Q: The target is a phage head closure protein from Herbaspirillum, perhaps only one domain of it. Which part of its surface does the binder cover? The target sequence is: MRAGKLNQRITIQSRSAANDSVGQRVLVWSEFARIWSDVRLQNGKGVVTAGREAGVIAGSMRIRPRSDLSSDMRILWGGQIFDIKAIVPFPDGMRDCMDLVVESGANNG
The starting binder, a 90-residue minibinder and the first baseline, is: PLSFIEFVLKELEENLKEYKENKVFKEFLKEFKKEFKNTKKKLSLKEIYKILDKAEEIAYEIKKKMKGGIELLHSITDNVAKAVYKYARQ

Predicted complex (target, then binder):
């Protein structure tokens, strides 16, 4: 993988415990990491077949390999929230990167 | 035995010696040392990832400030990862 292509900063969020206004522990989204990524997104035409609303953005975010991510995390980039649909190690046989398969607008809750 | 910061800086200077006088490399070493000079001897995997994430943030801020050099900065952060894992294994 060409490291110079990791030219975008993405923020990865996970759910973590926080206290609400009455001191109760609740799960909220908080920053897990900010990392470099090669962001490759497509409009809905190339990724979504019939049945999806226009405006869904999907694609991949290529990052350095790491083992601490899970698909229940989400990504902030470009003013958008992306769900992680899959974590793909060794994309196209390359062992020096991993791909996060991401989608925005499909799952805002 | 070397402290965490002494070990990692030594590894970076050895592995990237061709850049010893490079301004981007020098700035990275300065900021990395400032951030991690008091890092403890034992590191969990979670702590290692936080160090590497912060190293990437330092590299990002330097890239913004000095315009360009992304390939060198990624080479530096790769070598930080190698040094940190080497340190943690001893």
């Amino acid at each position: 993988m060409r490291a110079g292509k990791l030219n975008q900063r993405i923020t990865i969020q996970s759910r973590s415990a926080a206290n609400d206004s009455v001191g109760q522990r609740v799960l909220v989204w908080s920053e897990f990491a900010r990392i470099w990524s090669d962001v490759r997104l497509q409009n809905g035409k190339g990724v979504v077949t019939a049945g999806r609303e226009a405006g869904v953005i999907a694609g991949s975010m290529r990052i350095r390999p790491r083992s601490d991510l899970s698909s229940d995390m989400r990504i902030l980039w470009g003013g958008q929230i992306f769900d992680i649909k899959a974590i793909v190690p060794f994309p196209d046989g390359m062992r020096d990167c991993m791909d996060l398969v991401v989608e925005s607008g499909a799952n805002n809750g | 035995p070397l402290s965490f910061i002494e070990f990692v800086l030594k590894e970076l200077e050895e592995n990237l010696k061709e850049y010893k006088e490079n301004k981007v490399f020098k700035e990275f070493l300065k900021e990395f040392k400032k951030e991690f000079k008091n890092t403890k001897k034992k590191l969990s995997l979670k702590e290692i990832y936080k160090i590497l994430d912060k190293a990437e943030e330092i590299a990002y801020e330097i890239k913004k400030k000095m315009k360009g050099g992304i390939e060198l900065l990624h080479s530096i952060t790769d070598n930080v990862a190698k040094a940190v894992y080497k340190y943690a294994r001893q």

A: It covers a strongly basic patch built around one exposed tryptophan. Strands supply the target's Asn7, Arg9 and the run from Phe32 to Trp36, which includes Arg34. Loops add Ala3, Gly4, Leu6, Arg64, Arg66, Ser67 and Asp68. Two binder helices lie across this patch. On the third helix, binder Tyr49, Asp53, Glu56, Tyr60 and Lys63 face the target; on the fourth, Ile70, Glu71, His74 and Asp78 do. Everything here, structures and outcomes alike, is computed by a model, and nothing has been measured in a laboratory.

Q: The first candidate carries one replacement, D78P, on the fourth helix. What happens?

A: It is predicted to weaken binding greatly, and the baseline stays. In the baseline, binder Asp78 forms a salt bridge with target Arg64. Proline has no charge to offer that arginine and also tends to disrupt helices, which probably explains the loss. The model finds no placement for this candidate that it trusts, so no new contacts can be described.

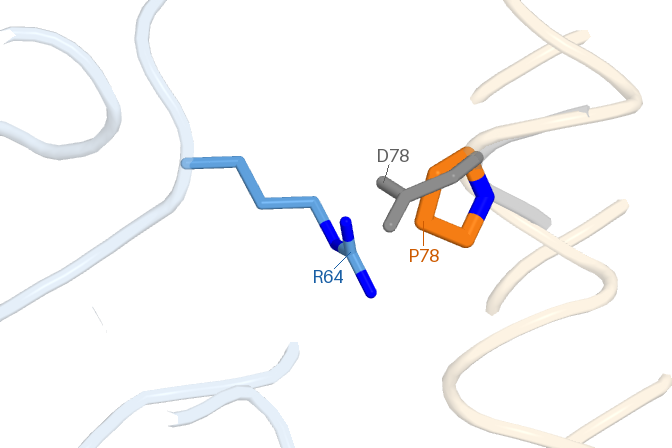
Close-up of D78P, with the old side chain in gray, the new one in orange and target Arg64 in blue, the variant laid onto the earlier design's pose. The close-ups each come from a single predicted structure, whose polar contacts are dashed; some don't hold up in repeat predictions, and the text doesn't count them.

Q: Another candidate makes three replacements together: Y49T, E56I and I70V. How does it fare?

A: Binding is predicted to weaken greatly, so the baseline is unchanged. Binder Tyr49 packs on target Arg66 and Asp68 and hydrogen-bonds to Ser67. Glu56 pairs with target Arg9 and Arg64, and Ile70 rests on Trp36. The set gives up an aromatic ring, a negative charge and a little hydrophobic bulk. Any of these could matter, but they changed together, so the blame can't be divided. The predicted pose is again unreliable.

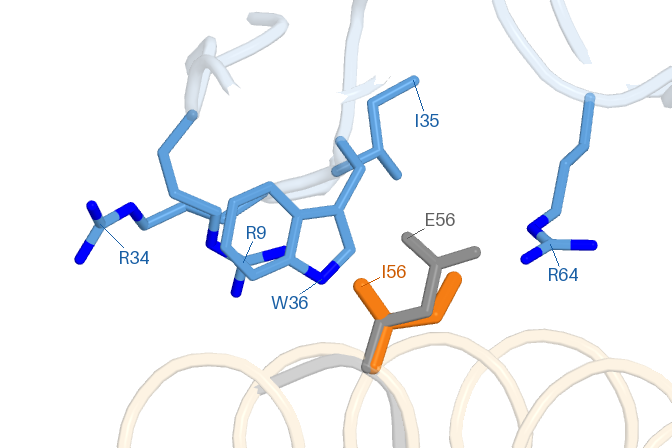
Close-up of E56I from this candidate, with target Arg9, Arg34, Ile35, Trp36 and Arg64, the variant laid onto the earlier design's pose.

Q: What does D78F do, placing an aromatic ring at position 78?

A: This replacement is predicted to weaken binding by a large margin, and the baseline keeps Asp78. Phenylalanine is uncharged, so it can't replace the salt bridge between binder Asp78 and target Arg64. That loss is the likeliest reason, and it fits D78P too. The model gives no dependable pose.

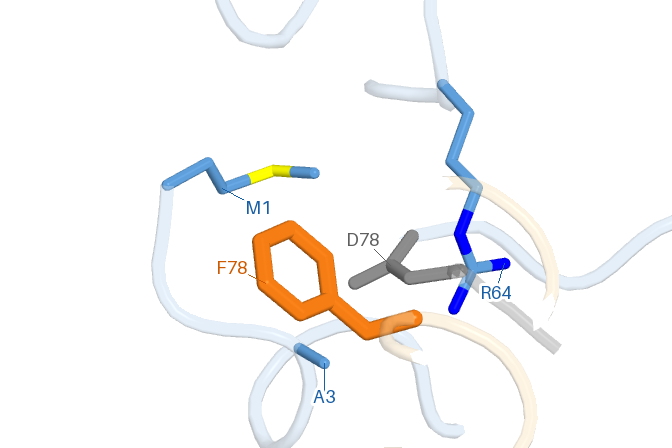
Close-up of D78F, with target Met1, Ala3 and Arg64.

Q: E56M swaps a charged side chain for an uncharged one of similar length. What is the result?

A: A large predicted weakening, so Glu56 remains in the baseline. There it forms salt bridges with target Arg9 and Arg64, hydrogen-bonds to the backbone of Trp36 and packs on that tryptophan. Methionine could still offer hydrophobic contact, but not charge, which is probably what these arginines miss. Where the variant would sit is uncertain.

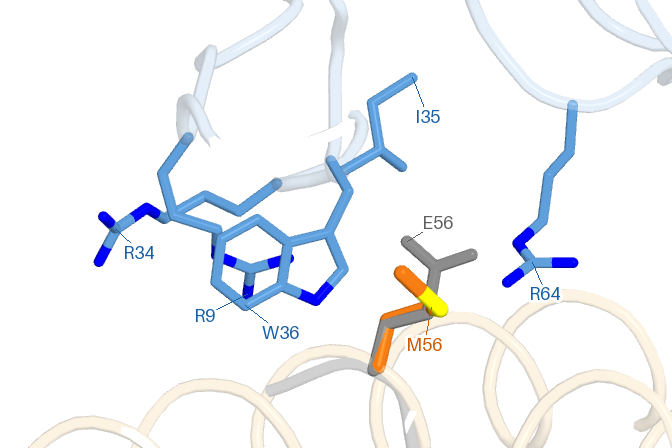
Close-up of E56M, with target Arg9, Arg34, Ile35, Trp36 and Arg64, the variant laid onto the earlier design's pose.

Q: K63L is next, near the end of the third helix. Does it matter?

A: Hardly: predicted binding is about the same, and the baseline stays as it was. Lys63 packs on target Trp36, and so does Leu63. Meanwhile binder Ile70 loses its own contact with that tryptophan. One hydrophobic contact may simply be standing in for another.

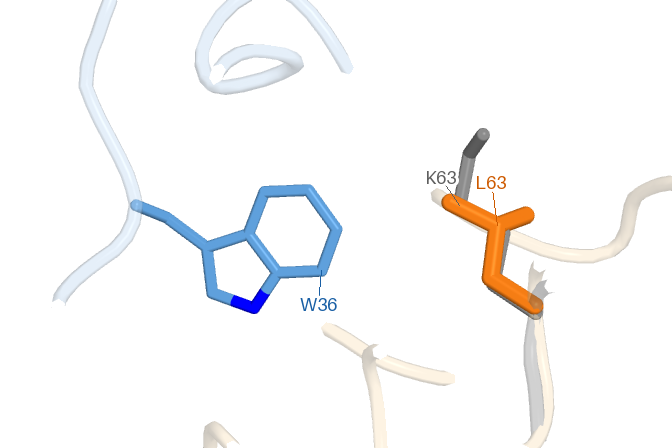
Close-up of K63L, with target Trp36.

Q: Suppose D53E, E56N and I70S are made in one candidate?

A: The combination is predicted to weaken binding greatly and is not kept. Binder Asp53 forms a salt bridge with target Arg66, Glu56 bridges Arg9 and Arg64, and Ile70 packs on Trp36. D53E keeps its charge, while E56N removes one and I70S replaces a hydrophobic side chain with a small polar one. The last two look the more costly, but nothing here separates the three. No trustworthy pose emerges.

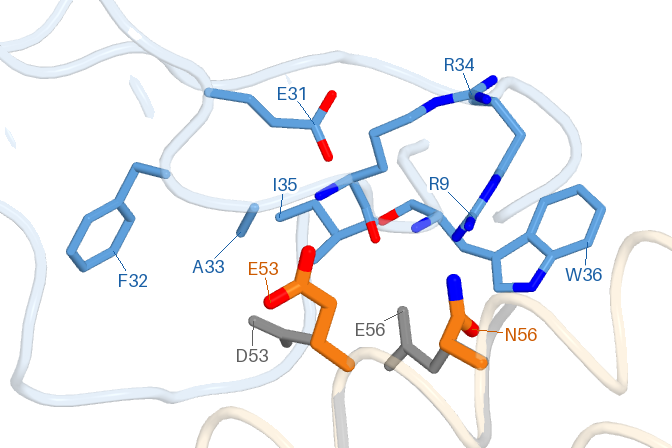
Close-up of E56N and D53E from this candidate, with target Arg9, Glu31, Phe32, Ala33, Arg34, Ile35 and Trp36, the variant laid onto the earlier design's pose.

Q: H74N alters the middle of the fourth helix. What follows?

A: It is predicted to strengthen binding, and Asn74 joins the baseline. The contacts don't explain why. His74 hydrogen-bonds to the backbone of target Ala3 and Leu6 and packs on both, as well as on Trp36. With Asn74, only the hydrogen bond from the binder's own backbone to Arg64 remains, and Glu56 loses its salt bridge with Arg9. On paper that is a thinner interface, yet it is the preferred one.

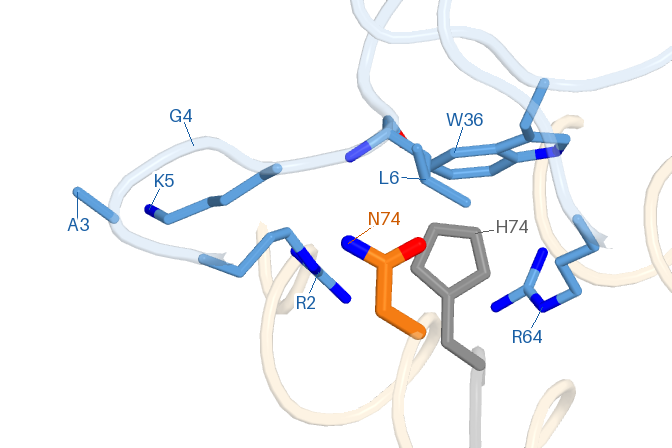
Close-up of H74N, with target Arg2, Ala3, Gly4, Lys5, Leu6, Trp36 and Arg64.

Q: With Asn74 in place, what does D53Q do?

A: The prediction is much weaker binding, so Asp53 stays. Its salt bridge with target Arg66 needs a negative charge, and glutamine is neutral; that is the probable cause. The model can't place this variant with confidence.

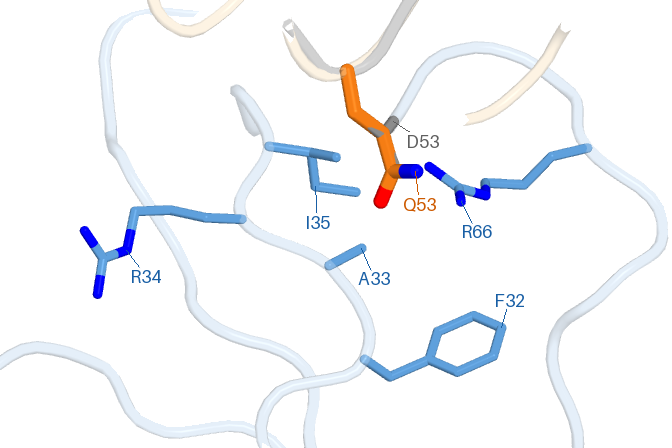
Close-up of D53Q, with target Phe32, Ala33, Arg34, Ile35 and Arg66, the variant laid onto the earlier design's pose.

Q: And Y49W, one aromatic residue for another?

A: Binding is predicted to weaken greatly, and the baseline retains Tyr49. Tyrosine both packs on target Arg66 and Asp68 and hydrogen-bonds to Ser67, including its backbone. Tryptophan is also aromatic, but it is bulkier and lacks the hydroxyl, so a poorer fit or lost polar contacts may be responsible. The pose is too uncertain to tell which.

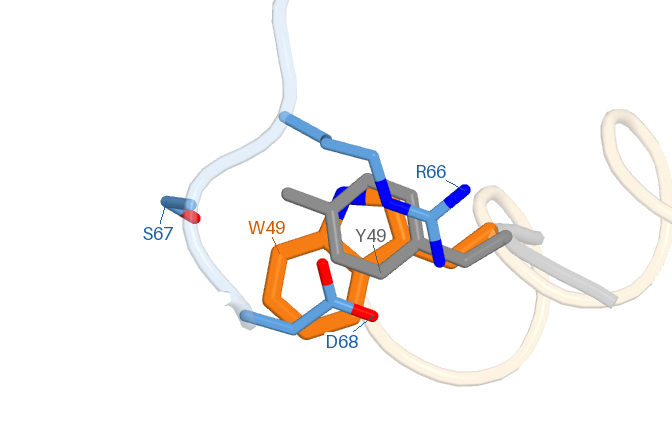
Close-up of Y49W, with target Arg66, Ser67 and Asp68.

Q: T77I exchanges a small polar residue for a hydrophobic one. How does that turn out?

A: It is predicted to strengthen binding by a large margin, and Ile77 enters the baseline. Thr77 makes a hydrogen bond to target Arg64; Ile77 instead packs on Arg64 and Trp36. Binder Leu73 and Asn74 now pack on Trp36 as well, and Asn74 gains a hydrogen bond to Arg64. The added hydrophobic contact around the tryptophan plausibly outweighs the single polar contact lost.

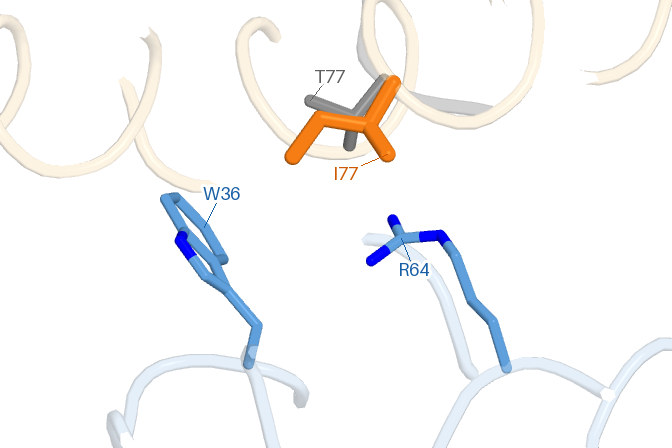
Close-up of T77I, with target Trp36 and Arg64.

Q: A59F also adds a hydrophobic side chain facing the tryptophan. What is its effect?

A: A large predicted weakening; Ala59 stays. Alanine already packs on target Trp36 in the baseline, and phenylalanine is far bigger, so there is probably no room for it. No reliable pose is available to confirm that.

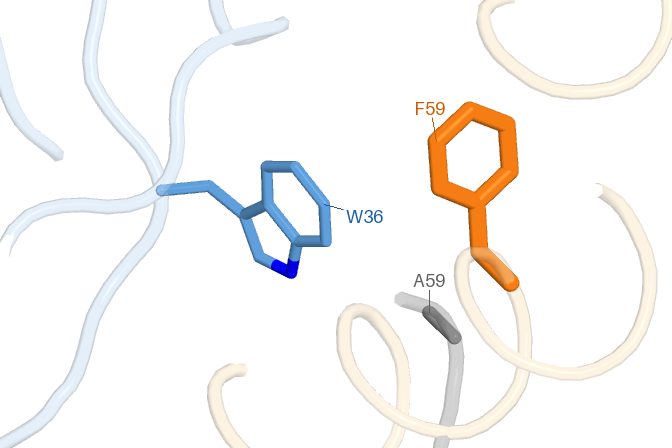
Close-up of A59F, with target Trp36.

Q: E56D keeps the charge but shortens the side chain. Is that tolerated?

A: Not on this baseline: binding is predicted to weaken greatly, and Glu56 is kept. It now packs on target Ile35 and Trp36, hydrogen-bonds with the backbone of Trp36 and forms a salt bridge with Arg64. Aspartate has the same charge but less reach, which may be the problem. The predicted placement is not dependable.

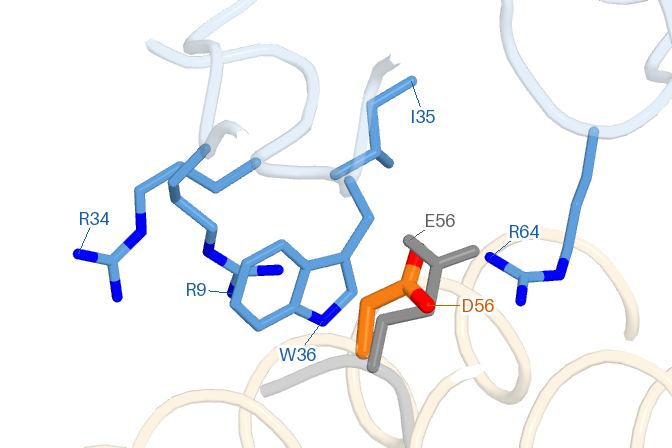
Close-up of E56D, with target Arg9, Arg34, Ile35, Trp36 and Arg64.

Q: What of the same shortening one position along, E57D?

A: Predicted binding is essentially unchanged, so the baseline stands. Glu57 has only a marginal contact with target Arg9, whereas Asp57 forms salt bridges with both Arg9 and Arg34. Against that, binder Glu56 no longer packs on Trp36. The gain and the loss may offset each other.

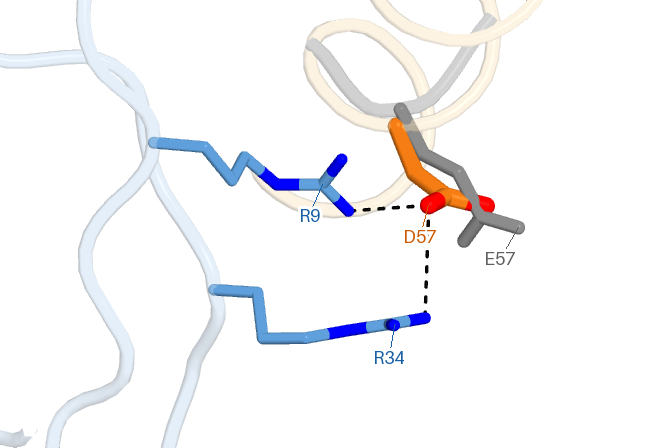
Close-up of E57D, with target Arg9 and Arg34.

Q: One candidate replaces three fourth-helix residues at once: L73N, N74G and I77H. What is predicted?

A: Much weaker binding, and none of the three is adopted. Binder Leu73 and Ile77 pack on target Trp36, with Ile77 also touching Arg64. Asn74 hydrogen-bonds to Arg64 and to the backbone of Ala3 and Leu6. The set trades two hydrophobic side chains for polar ones and removes the side chain at 74, so a loss of hydrophobic contact is a reasonable guess. The individual shares stay unknown, as does the pose.

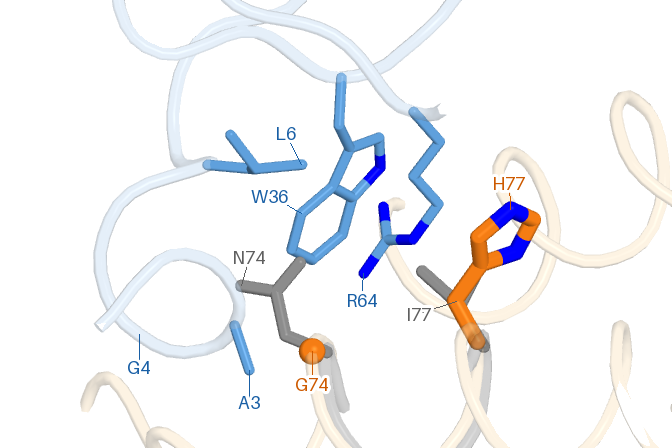
Close-up of N74G and I77H from this candidate, with target Ala3, Gly4, Leu6, Trp36 and Arg64, the variant laid onto the earlier design's pose.

Q: How does D53Y compare with the baseline's aspartate?

A: It is predicted to weaken binding greatly, and Asp53 remains. Tyrosine carries no negative charge to pair with target Arg66, the same shortcoming as glutamine at this position. Again the model settles on no convincing pose.

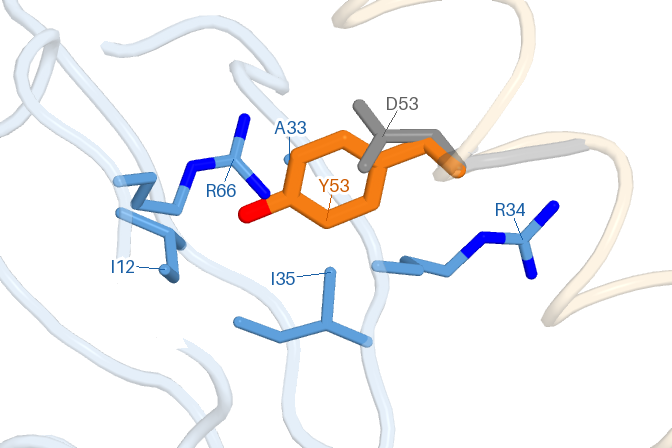
Close-up of D53Y, with target Ile12, Ala33, Arg34, Ile35 and Arg66, the variant laid onto the earlier design's pose.

Q: Now E56D, E57D and Y60E are made together. What does this candidate do?

A: The trio is predicted to strengthen binding, and all three replacements join the baseline. Asp56 keeps its packing on target Ile35 and Trp36 and its hydrogen bonds with the Trp36 backbone, but gives up the salt bridge with Arg64. Asp57 pairs with Arg9. Glu60 still packs on Arg9 and Trp36, as Tyr60 did, and adds salt bridges with Arg9 and Arg34. Binder Ala59, Leu73 and Asn74 lose their packing on Trp36. More negative charge near two arginines is a plausible benefit. E56D alone was predicted to be harmful and E57D alone neutral, so Y60E or the combination may matter most, but Y60E was never tested by itself.

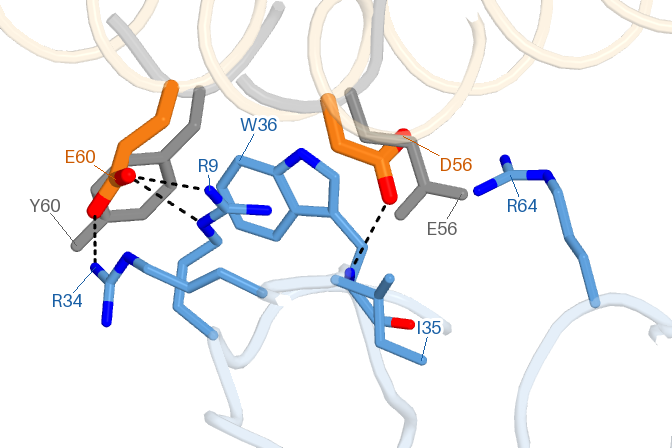
Close-up of E56D and Y60E from this candidate, with target Arg9, Arg34, Ile35, Trp36 and Arg64.

Q: Which design is best overall, and how does it differ from the start?

A: It is this last one, carrying E56D, E57D, Y60E, H74N and T77I. It is predicted to bind far more strongly than the starting design, with a confidently modelled interface. Its sequence is: PLSFIEFVLKELEENLKEYKENKVFKEFLKEFKKEFKNTKKKLSLKEIYKILDKADDIAEEIKKKMKGGIELLNSIIDNVAKAVYKYARQ

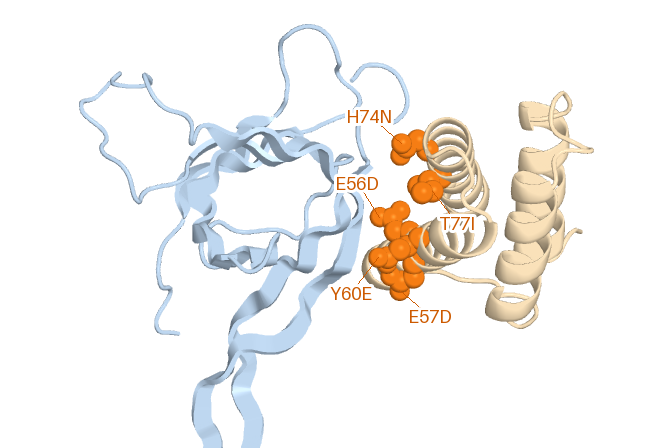
The whole final complex, with the target in pale blue, the binder in pale orange and the side chains that differ from the start as orange spheres.

Q: What, then, does this target want from a binder?

A: The predictions favor negative charge set against the target's arginines, around a hydrophobic contact with Trp36. Binder Asp53 and Asp78 look essential, facing Arg66 and Arg64: every uncharged replacement tried alone there is predicted to be costly. Glutamate at 53 was seen only within a failing group, so it remains unsettled.

Position 49 favors tyrosine, which combines an aromatic ring with hydrogen bonding; tryptophan is not an adequate substitute. Position 56 favors an acid, but its length depends on the neighbors: aspartate is predicted to fail alone and to work alongside Asp57 and Glu60. Those two acids suit the area around Arg9 and Arg34, though the credit is shared.

Near Trp36, isoleucine at 77 is strongly favored over threonine, while position 59 should stay small. Lysine and leucine serve equally at 63. Ile70 packs on the tryptophan, but its replacements were tested only in failing groups. Asparagine is preferred to histidine at 74, for reasons the contacts leave open.

The main things to avoid are removing the acids that face arginines, forcing a large ring in at position 59, and judging a design by its number of contacts alone.